The target is a thermonuclease family protein from Cyanophyceae.

Target sequence: MPAGDEPMTDLSKCVFGKVTKIFDGDTFSFEVLRQGENLDFPGIEGLIRIRIACIDTPETKQGAIAHQAKNMLTRLVSDHNNHLWIEPSGKSHDRIVAWVFGKNPHEEHITDLGKVLVLTGQAKVLYNHLNDYPNKWESYIKAQAEAQLKRRGIWSKDCIEPDTFKILQRLWRCEDLLKEHRIEF

Starting minibinder sequence: MSAHEMLVKHFEIVSQLMEGEPPEEEPEDEDDKPVAAGVTLSELKKLLEETREQLKKEAEETGNEEFEKEVLSEYDLFAKDLIEYAKRR

Structure prediction before any mutation:
Amino acid sequence: MPAGDEPMTDLSKCVFGKVTKIFDGDTFSFEVLRQGENLDFPGIEGLIRIRIACIDTPETKQGAIAHQAKNMLTRLVSDHNNHLWIEPSGKSHDRIVAWVFGKNPHEEHITDLGKVLVLTGQAKVLYNHLNDYPNKWESYIKAQAEAQLKRRGIWSKDCIEPDTFKILQRLWRCEDLLKEHRIEF
Amino acid sequence: MSAHEMLVKHFEIVSQLMEGEPPEEEPEDEDDKPVAAGVTLSELKKLLEETREQLKKEAEETGNEEFEKEVLSEYDLFAKDLIEYAKRR
Repeated sequence: MPAGDEPMTDLSKCVFGKVTKIFDGDTFSFEVLRQGENLDFPGIEGLIRIRIACIDTPETKQGAIAHQAKNMLTRLVSDHNNHLWIEPSGKSHDRIVAWVFGKNPHEEHITDLGKVLVLTGQAKVLYNHLNDYPNKWESYIKAQAEAQLKRRGIWSKDCIEPDTFKILQRLWRCEDLLKEHRIEF
Repeated sequence: MSAHEMLVKHFEIVSQLMEGEPPEEEPEDEDDKPVAAGVTLSELKKLLEETREQLKKEAEETGNEEFEKEVLSEYDLFAKDLIEYAKRR
């Protein structure tokens, strides 16, 4: 199954547009090209700024890890010819908070870009916000758990808070021991 | 449920415990303290006990006593650290 696969999203209800500038791993400028069917959300017109819903990426002042998150978003956007669908969920200052999807022509799967950022360890889930979206909850939590298990991106040793690292280190060691002794699933 | 599948749940709980907000009110019974969405401290303790039993069973099936001792020792340290953090938060 492709990373970030989102088989249940109805793109006809999403806003279609073109990414014009990427600011960091979770924020980009978006030119609206087509409205979603029956969209009831004001302010979705022209050139807008999008904040990807319910995830957080490292701030640019955090150095290399922030550049990795921005580079991943840039690659995901480029893989979709800079054209994405968004599902607005809120506003934050001058930004539209939205779920963000890509679909290439002649492909059946839809990619949830926020989930890919989580799965690759470039973003962490914002649990307090995700609590409001039960239809997203399980897949996002599982994506983050996989990123942690595989020690991807922000879940590497250099980026983890000391208390969190201590606990994860013991889990990683348990998992490594199971793997070394071929415990089957 | 295999021990590996149980350990994957532990990553989900750790993420929520470390990144979530502490509860606004402390319950009278510490065992009712929420530690993750839909998971209380008592339910966490039960998961930890069940996972330990499954780990022991699977390790015994390998016939490798040193592996069994080592994985259970590491798991016990993990369980202790996680419970202490959950109570402290």

Nothing was measured in the laboratory: all structures and effects on binding are a model's predictions.

## Round 1: F11->K

The F11->K edit ranked lower than the starting design, which remained the template, the design to be edited next. F11, in binder helix 1, had nestled among target residues A145, Q148, L149, L168, L171 and W172. With lysine, the binder could not be placed reliably, probably because this largely nonpolar pocket accommodates a charge poorly.

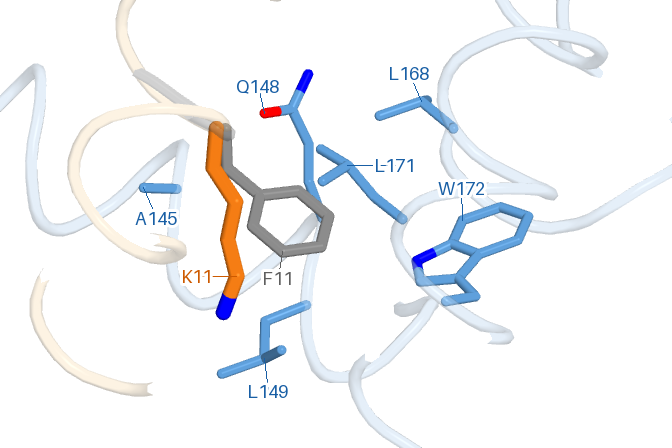
F11->K overlaid on the earlier pose, with the old side chain gray, the new one orange and target residues including L168, L171 and W172 blue. In every panel, a dashed line is a polar contact in that particular model; the text goes by what most predictions agree on, which may be fewer bonds.

## Round 2: L77->E

Computed binding hardly moved with L77->E in helix 3, and the template kept leucine. Both side chains lay against target R170. Glutamate formed no salt bridge there, so placing opposite charges side by side did not ensure a gain.

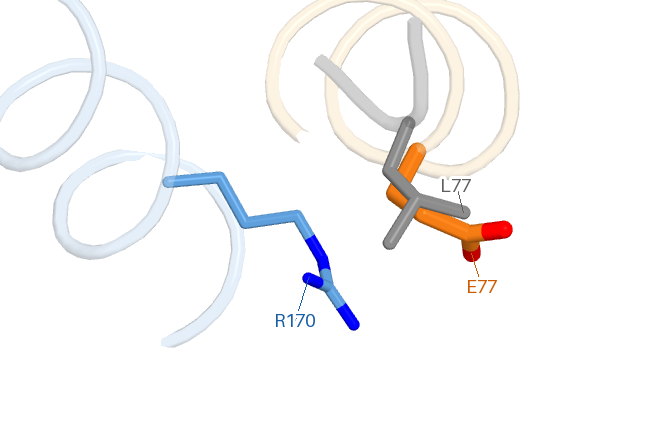
L77->E beside target R170.

## Round 3: H4->F

The calculation disfavored H4->F in helix 1, and it was dropped. Histidine had hydrogen-bonded to target E175 and touched target F185, whereas the variant had no dependable bound arrangement. Phenylalanine cannot make that hydrogen bond, which may explain the result.

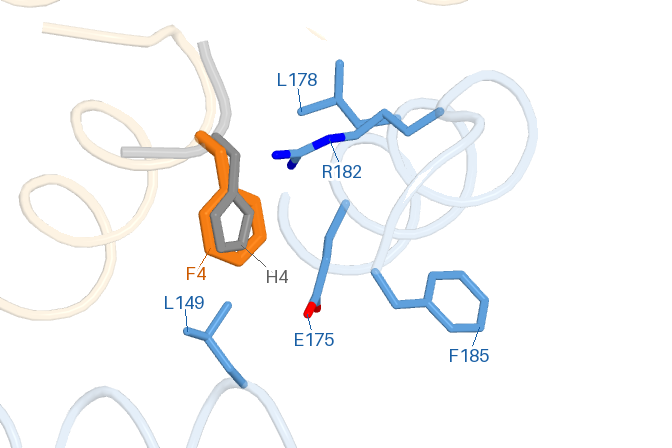
H4->F with target residues including E175, L178 and F185.

## Round 4: E21->T

The predicted effect of E21->T was neutral, and the template stayed as it was. In the loop after helix 1, glutamate had hydrogen-bonded to target N128, while threonine made no lasting contact. That bond apparently contributed little.

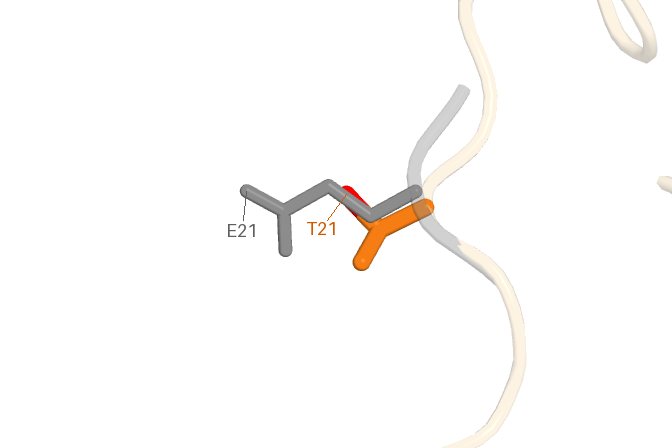
E21->T with the old binder overlaid on the new pose and no target residue near enough to draw.

## Round 5: F11->Y

F11->Y ranked about level with the template and was not adopted. Tyrosine kept phenylalanine's pocket contacts and added hydrogen bonds to target W172 and E175. Meanwhile, binder L82 and Y85 lost touch with target I167, possibly offsetting the new bonds.

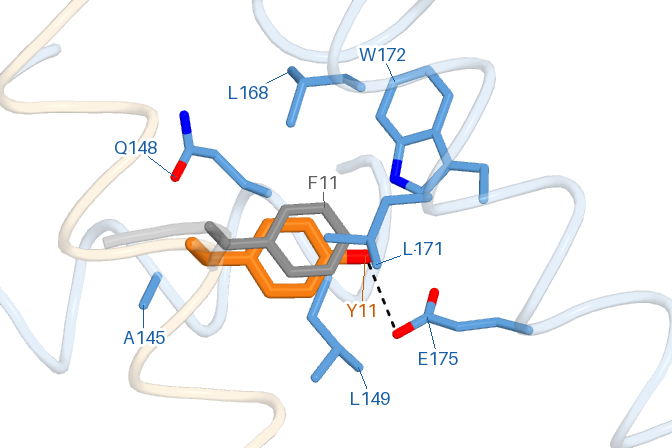
F11->Y among target residues including L168, L171, W172 and E175.

## Round 6: S15->N

S15->N in helix 1 left computed binding essentially unchanged, so serine stayed. Asparagine preserved the contact with target Y127 and the hydrogen bond to Q148, and also reached Q144. Elsewhere, binder D81 gained packing against target R170, while binder V14 lost target L168. Either small polar residue seemed adequate.

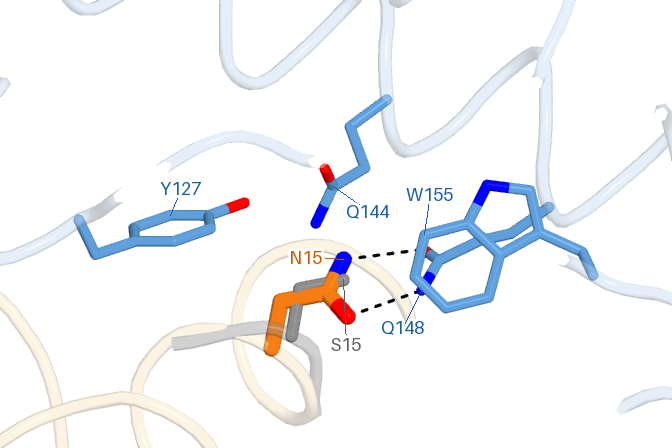
S15->N near target Y127, Q144, Q148 and W155.

## Round 7: F78->I

Computed binding went up with F78->I in helix 3, and this variant became the template. Phenylalanine had rested against target I167, R170 and L171; isoleucine kept the latter two and exchanged I167 for C174.

Contacts along helix 1 changed too. Binder H4 gained a hydrogen bond to target E138, and binder V8 met target W137, while binder F11 lost target Q148 and L149 and binder Q16 lost target W137. The smaller, branched side chain may have let the whole binder settle differently.

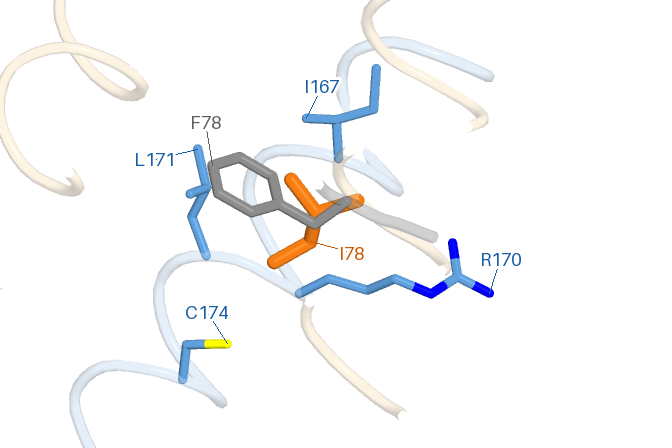
F78->I against target I167, R170, L171 and C174.

## Round 8: M18->Y

With M18->Y in helix 1, the design was predicted to bind worse, so methionine was retained. In the new template it touched target Q148, T164, F165 and L168. Tyrosine traded the last two for W155 and I160. A rigid ring may fit here less well than a flexible chain, and gains elsewhere, including a salt bridge from binder E19 to target K124, did not compensate.

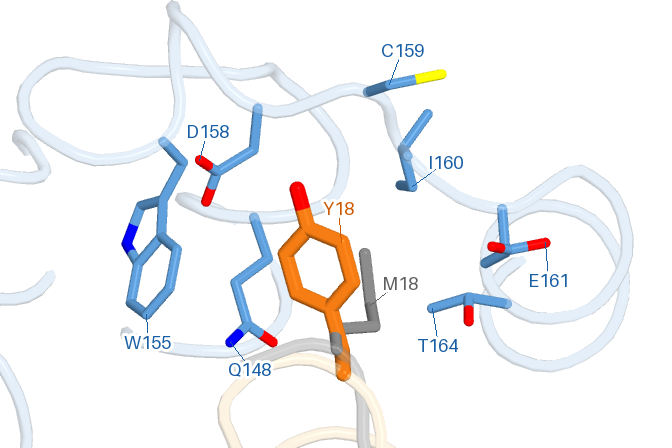
M18->Y with target residues including Q148, W155, I160 and T164.

## Round 9: F67->L

The calculation was indifferent to F67->L in helix 3, which was set aside. Leucine maintained the ring's contacts with target L177 and H181 but not L178. A smaller hydrophobic residue appeared sufficient for this patch.

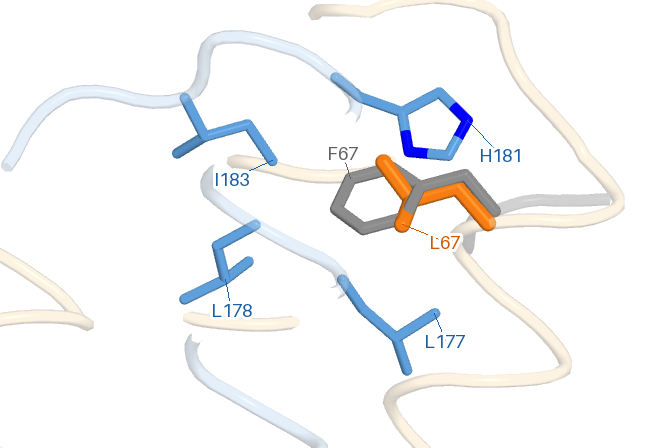
F67->L beside target L177, L178, H181 and I183.

## Round 10: I78->K

I78->K ranked far lower, and the template kept isoleucine. In place of the contacts with target R170, L171 and C174, there was no trustworthy placement of the binder at all. Lysine would bring a positive charge onto a nonpolar patch beside an arginine, a likely reason for so large a penalty.

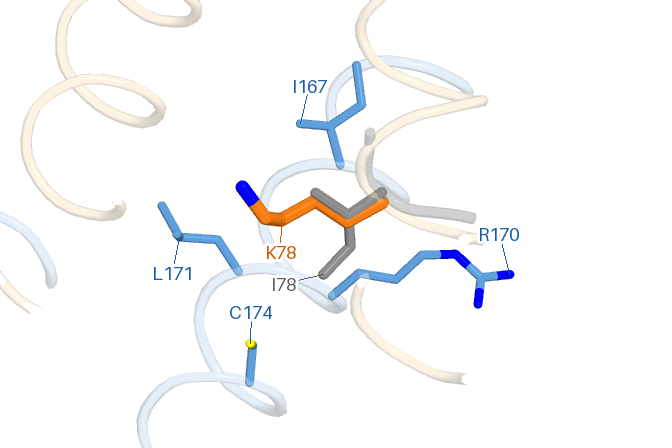
I78->K with target I167, R170, L171 and C174.

## Round 11: Y75->I

The predicted effect of Y75->I in helix 3 was negative, and it was discarded. Both residues only grazed target C174, so the local contacts did not explain the result. Farther away, some contacts formed while others disappeared, including those of binder V8 and K9 with target W137. The effect may have been indirect, through the packing of the binder's own helices.

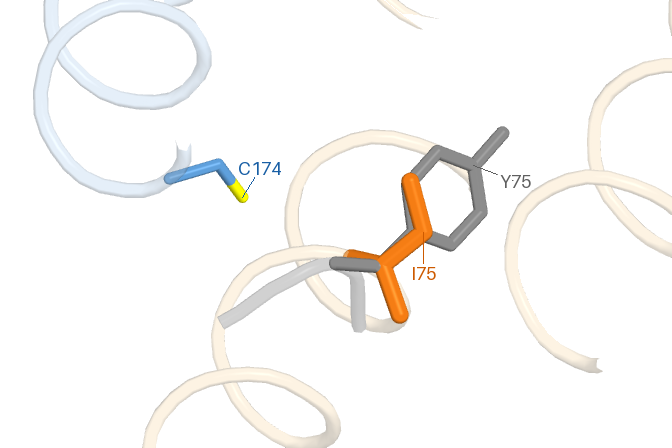
Y75->I near target C174.

## Round 12: Y75->W

Y75->W made no appreciable difference to the ranking and was not carried forward. Where tyrosine had skimmed target C174, tryptophan leaned on target L171, and binder I78 lost its contact with C174. Together with the previous round, this suggested that position 75 suits a large aromatic side chain better than a branched aliphatic one.

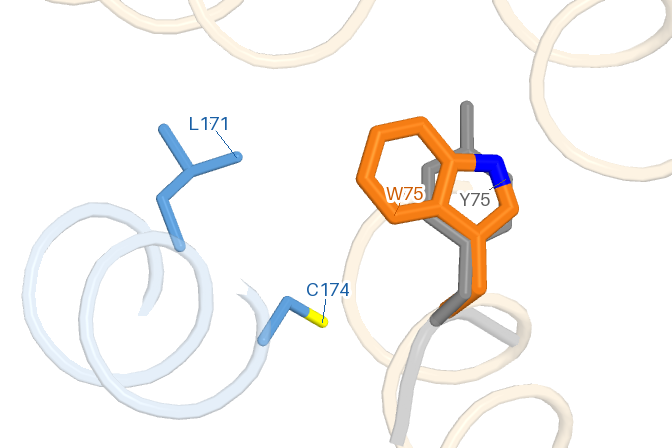
Y75->W near target L171 and C174.

## Round 13: Q16->S

Computed binding held steady with Q16->S in helix 1, leaving the template unchanged. Glutamine had lain against target Y127, while the shorter serine found no consistent partner. That contact seemed dispensable.

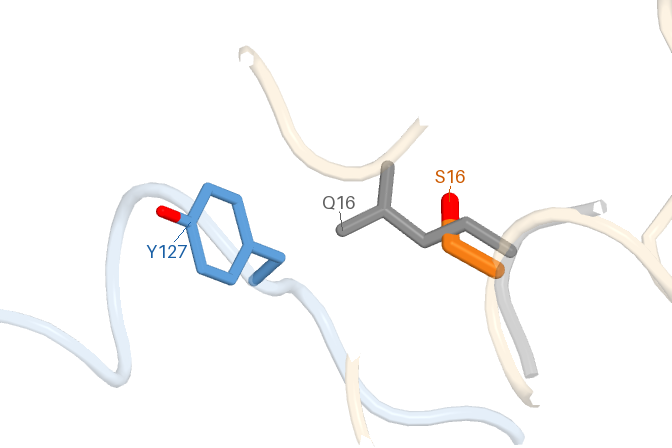
Q16->S beside target Y127.

## Round 14: E19->N

E19->N in helix 1 was disfavored by the calculation, and glutamate stayed. In this template it touched only target W155. Asparagine kept that contact and added a hydrogen bond to target K124, so the contacts alone did not account for the decline. Removing a negative charge near that lysine may have cost more than the bond supplied.

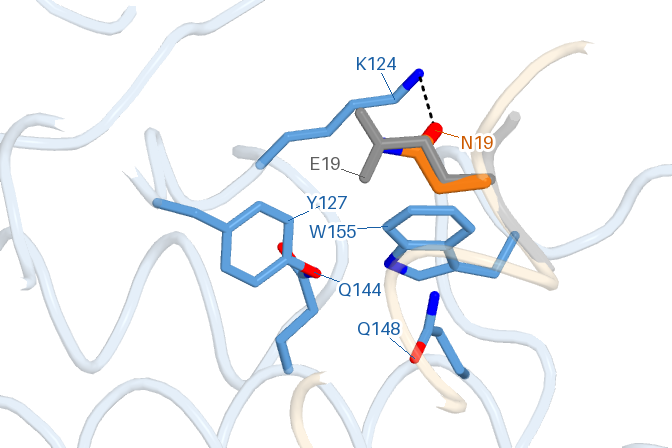
E19->N with target residues including K124 and W155.

## Round 15: V71->W

The V71->W variant, edited in helix 3, was predicted to bind about as well as the template and did not replace it. Valine had touched only target L177. Tryptophan also reached target C174 and L178 and hydrogen-bonded to the C174 backbone. Binder L55 lost its contact with L178, so the ring may partly have taken over surface that was already covered.

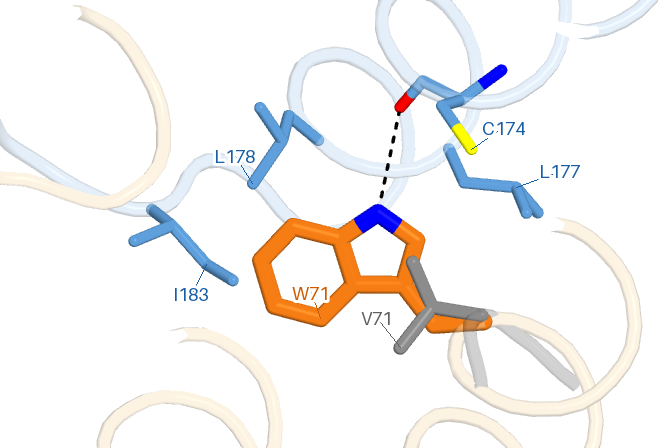
V71->W among target C174, L177, L178 and I183.

## Round 16: F11->Y

On the template carrying I78, F11->Y ranked higher and was kept. Tyrosine retained phenylalanine's contacts with target K142, A145, L168, L171 and W172, added I141, and hydrogen-bonded to E175 and the W172 backbone. Binder E12 gained a hydrogen bond to target N131 and binder D81 a salt bridge with target K166, although binder S15 lost its bonds to target Q144 and Q148.

The same edit had been neutral in round 5, despite similar hydrogen bonds. F78->I had presumably repositioned the binder enough for the hydroxyl to pay off, which shows why a neutral edit can merit another test after the template changes.

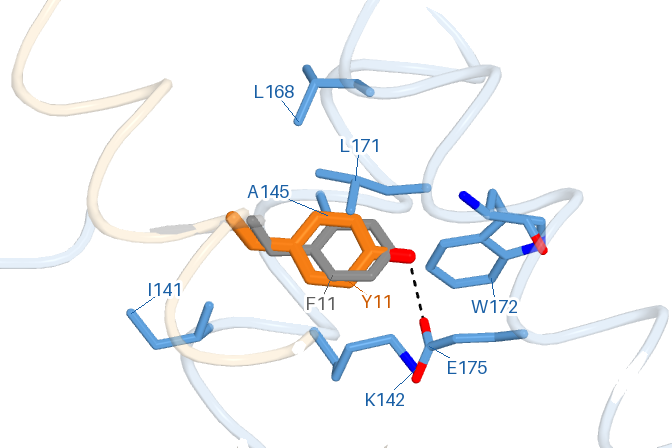
F11->Y among target residues including I141, K142, W172 and E175.

## What the predictions favor

The best design combined F78->I and F11->Y. It ranked far higher than the starting design, and its interface was predicted with confidence.

Final sequence: MSAHEMLVKHYEIVSQLMEGEPPEEEPEDEDDKPVAAGVTLSELKKLLEETREQLKKEAEETGNEEFEKEVLSEYDLIAKDLIEYAKRR

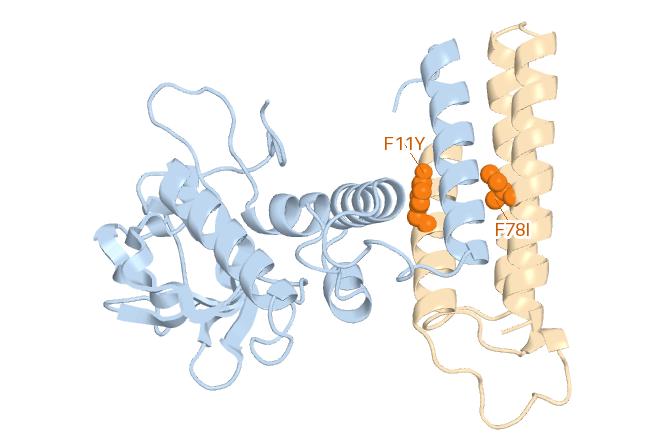
The final complex, with the target pale blue, the binder pale orange and the edited side chains Y11 and I78 as orange spheres.

The predictions favor a binder whose helices 1 and 3 cover the target's nonpolar surface around L168, L171 and C174. Binder position 11 calls for an aromatic ring, preferably a tyrosine bonding to target W172 and E175 when position 78 holds a compact hydrophobic residue such as isoleucine. Around these, the calculation favors a hydrogen-bonding histidine at 4, a flexible methionine at 18, an acidic residue at 19 and an aromatic one at 75. Binder E74 and D81 formed modelled salt bridges with the target's basic patch of K166, R170 and R173, though neither was edited to test its value.

Binder positions 15, 16, 21, 67, 71 and 77 each tolerated the one edit tried, without gain. The predictions argue against F at 4, Y at 18, N at 19 and I at 75, and against placing lysine on the nonpolar surface at position 11 or, above all, 78.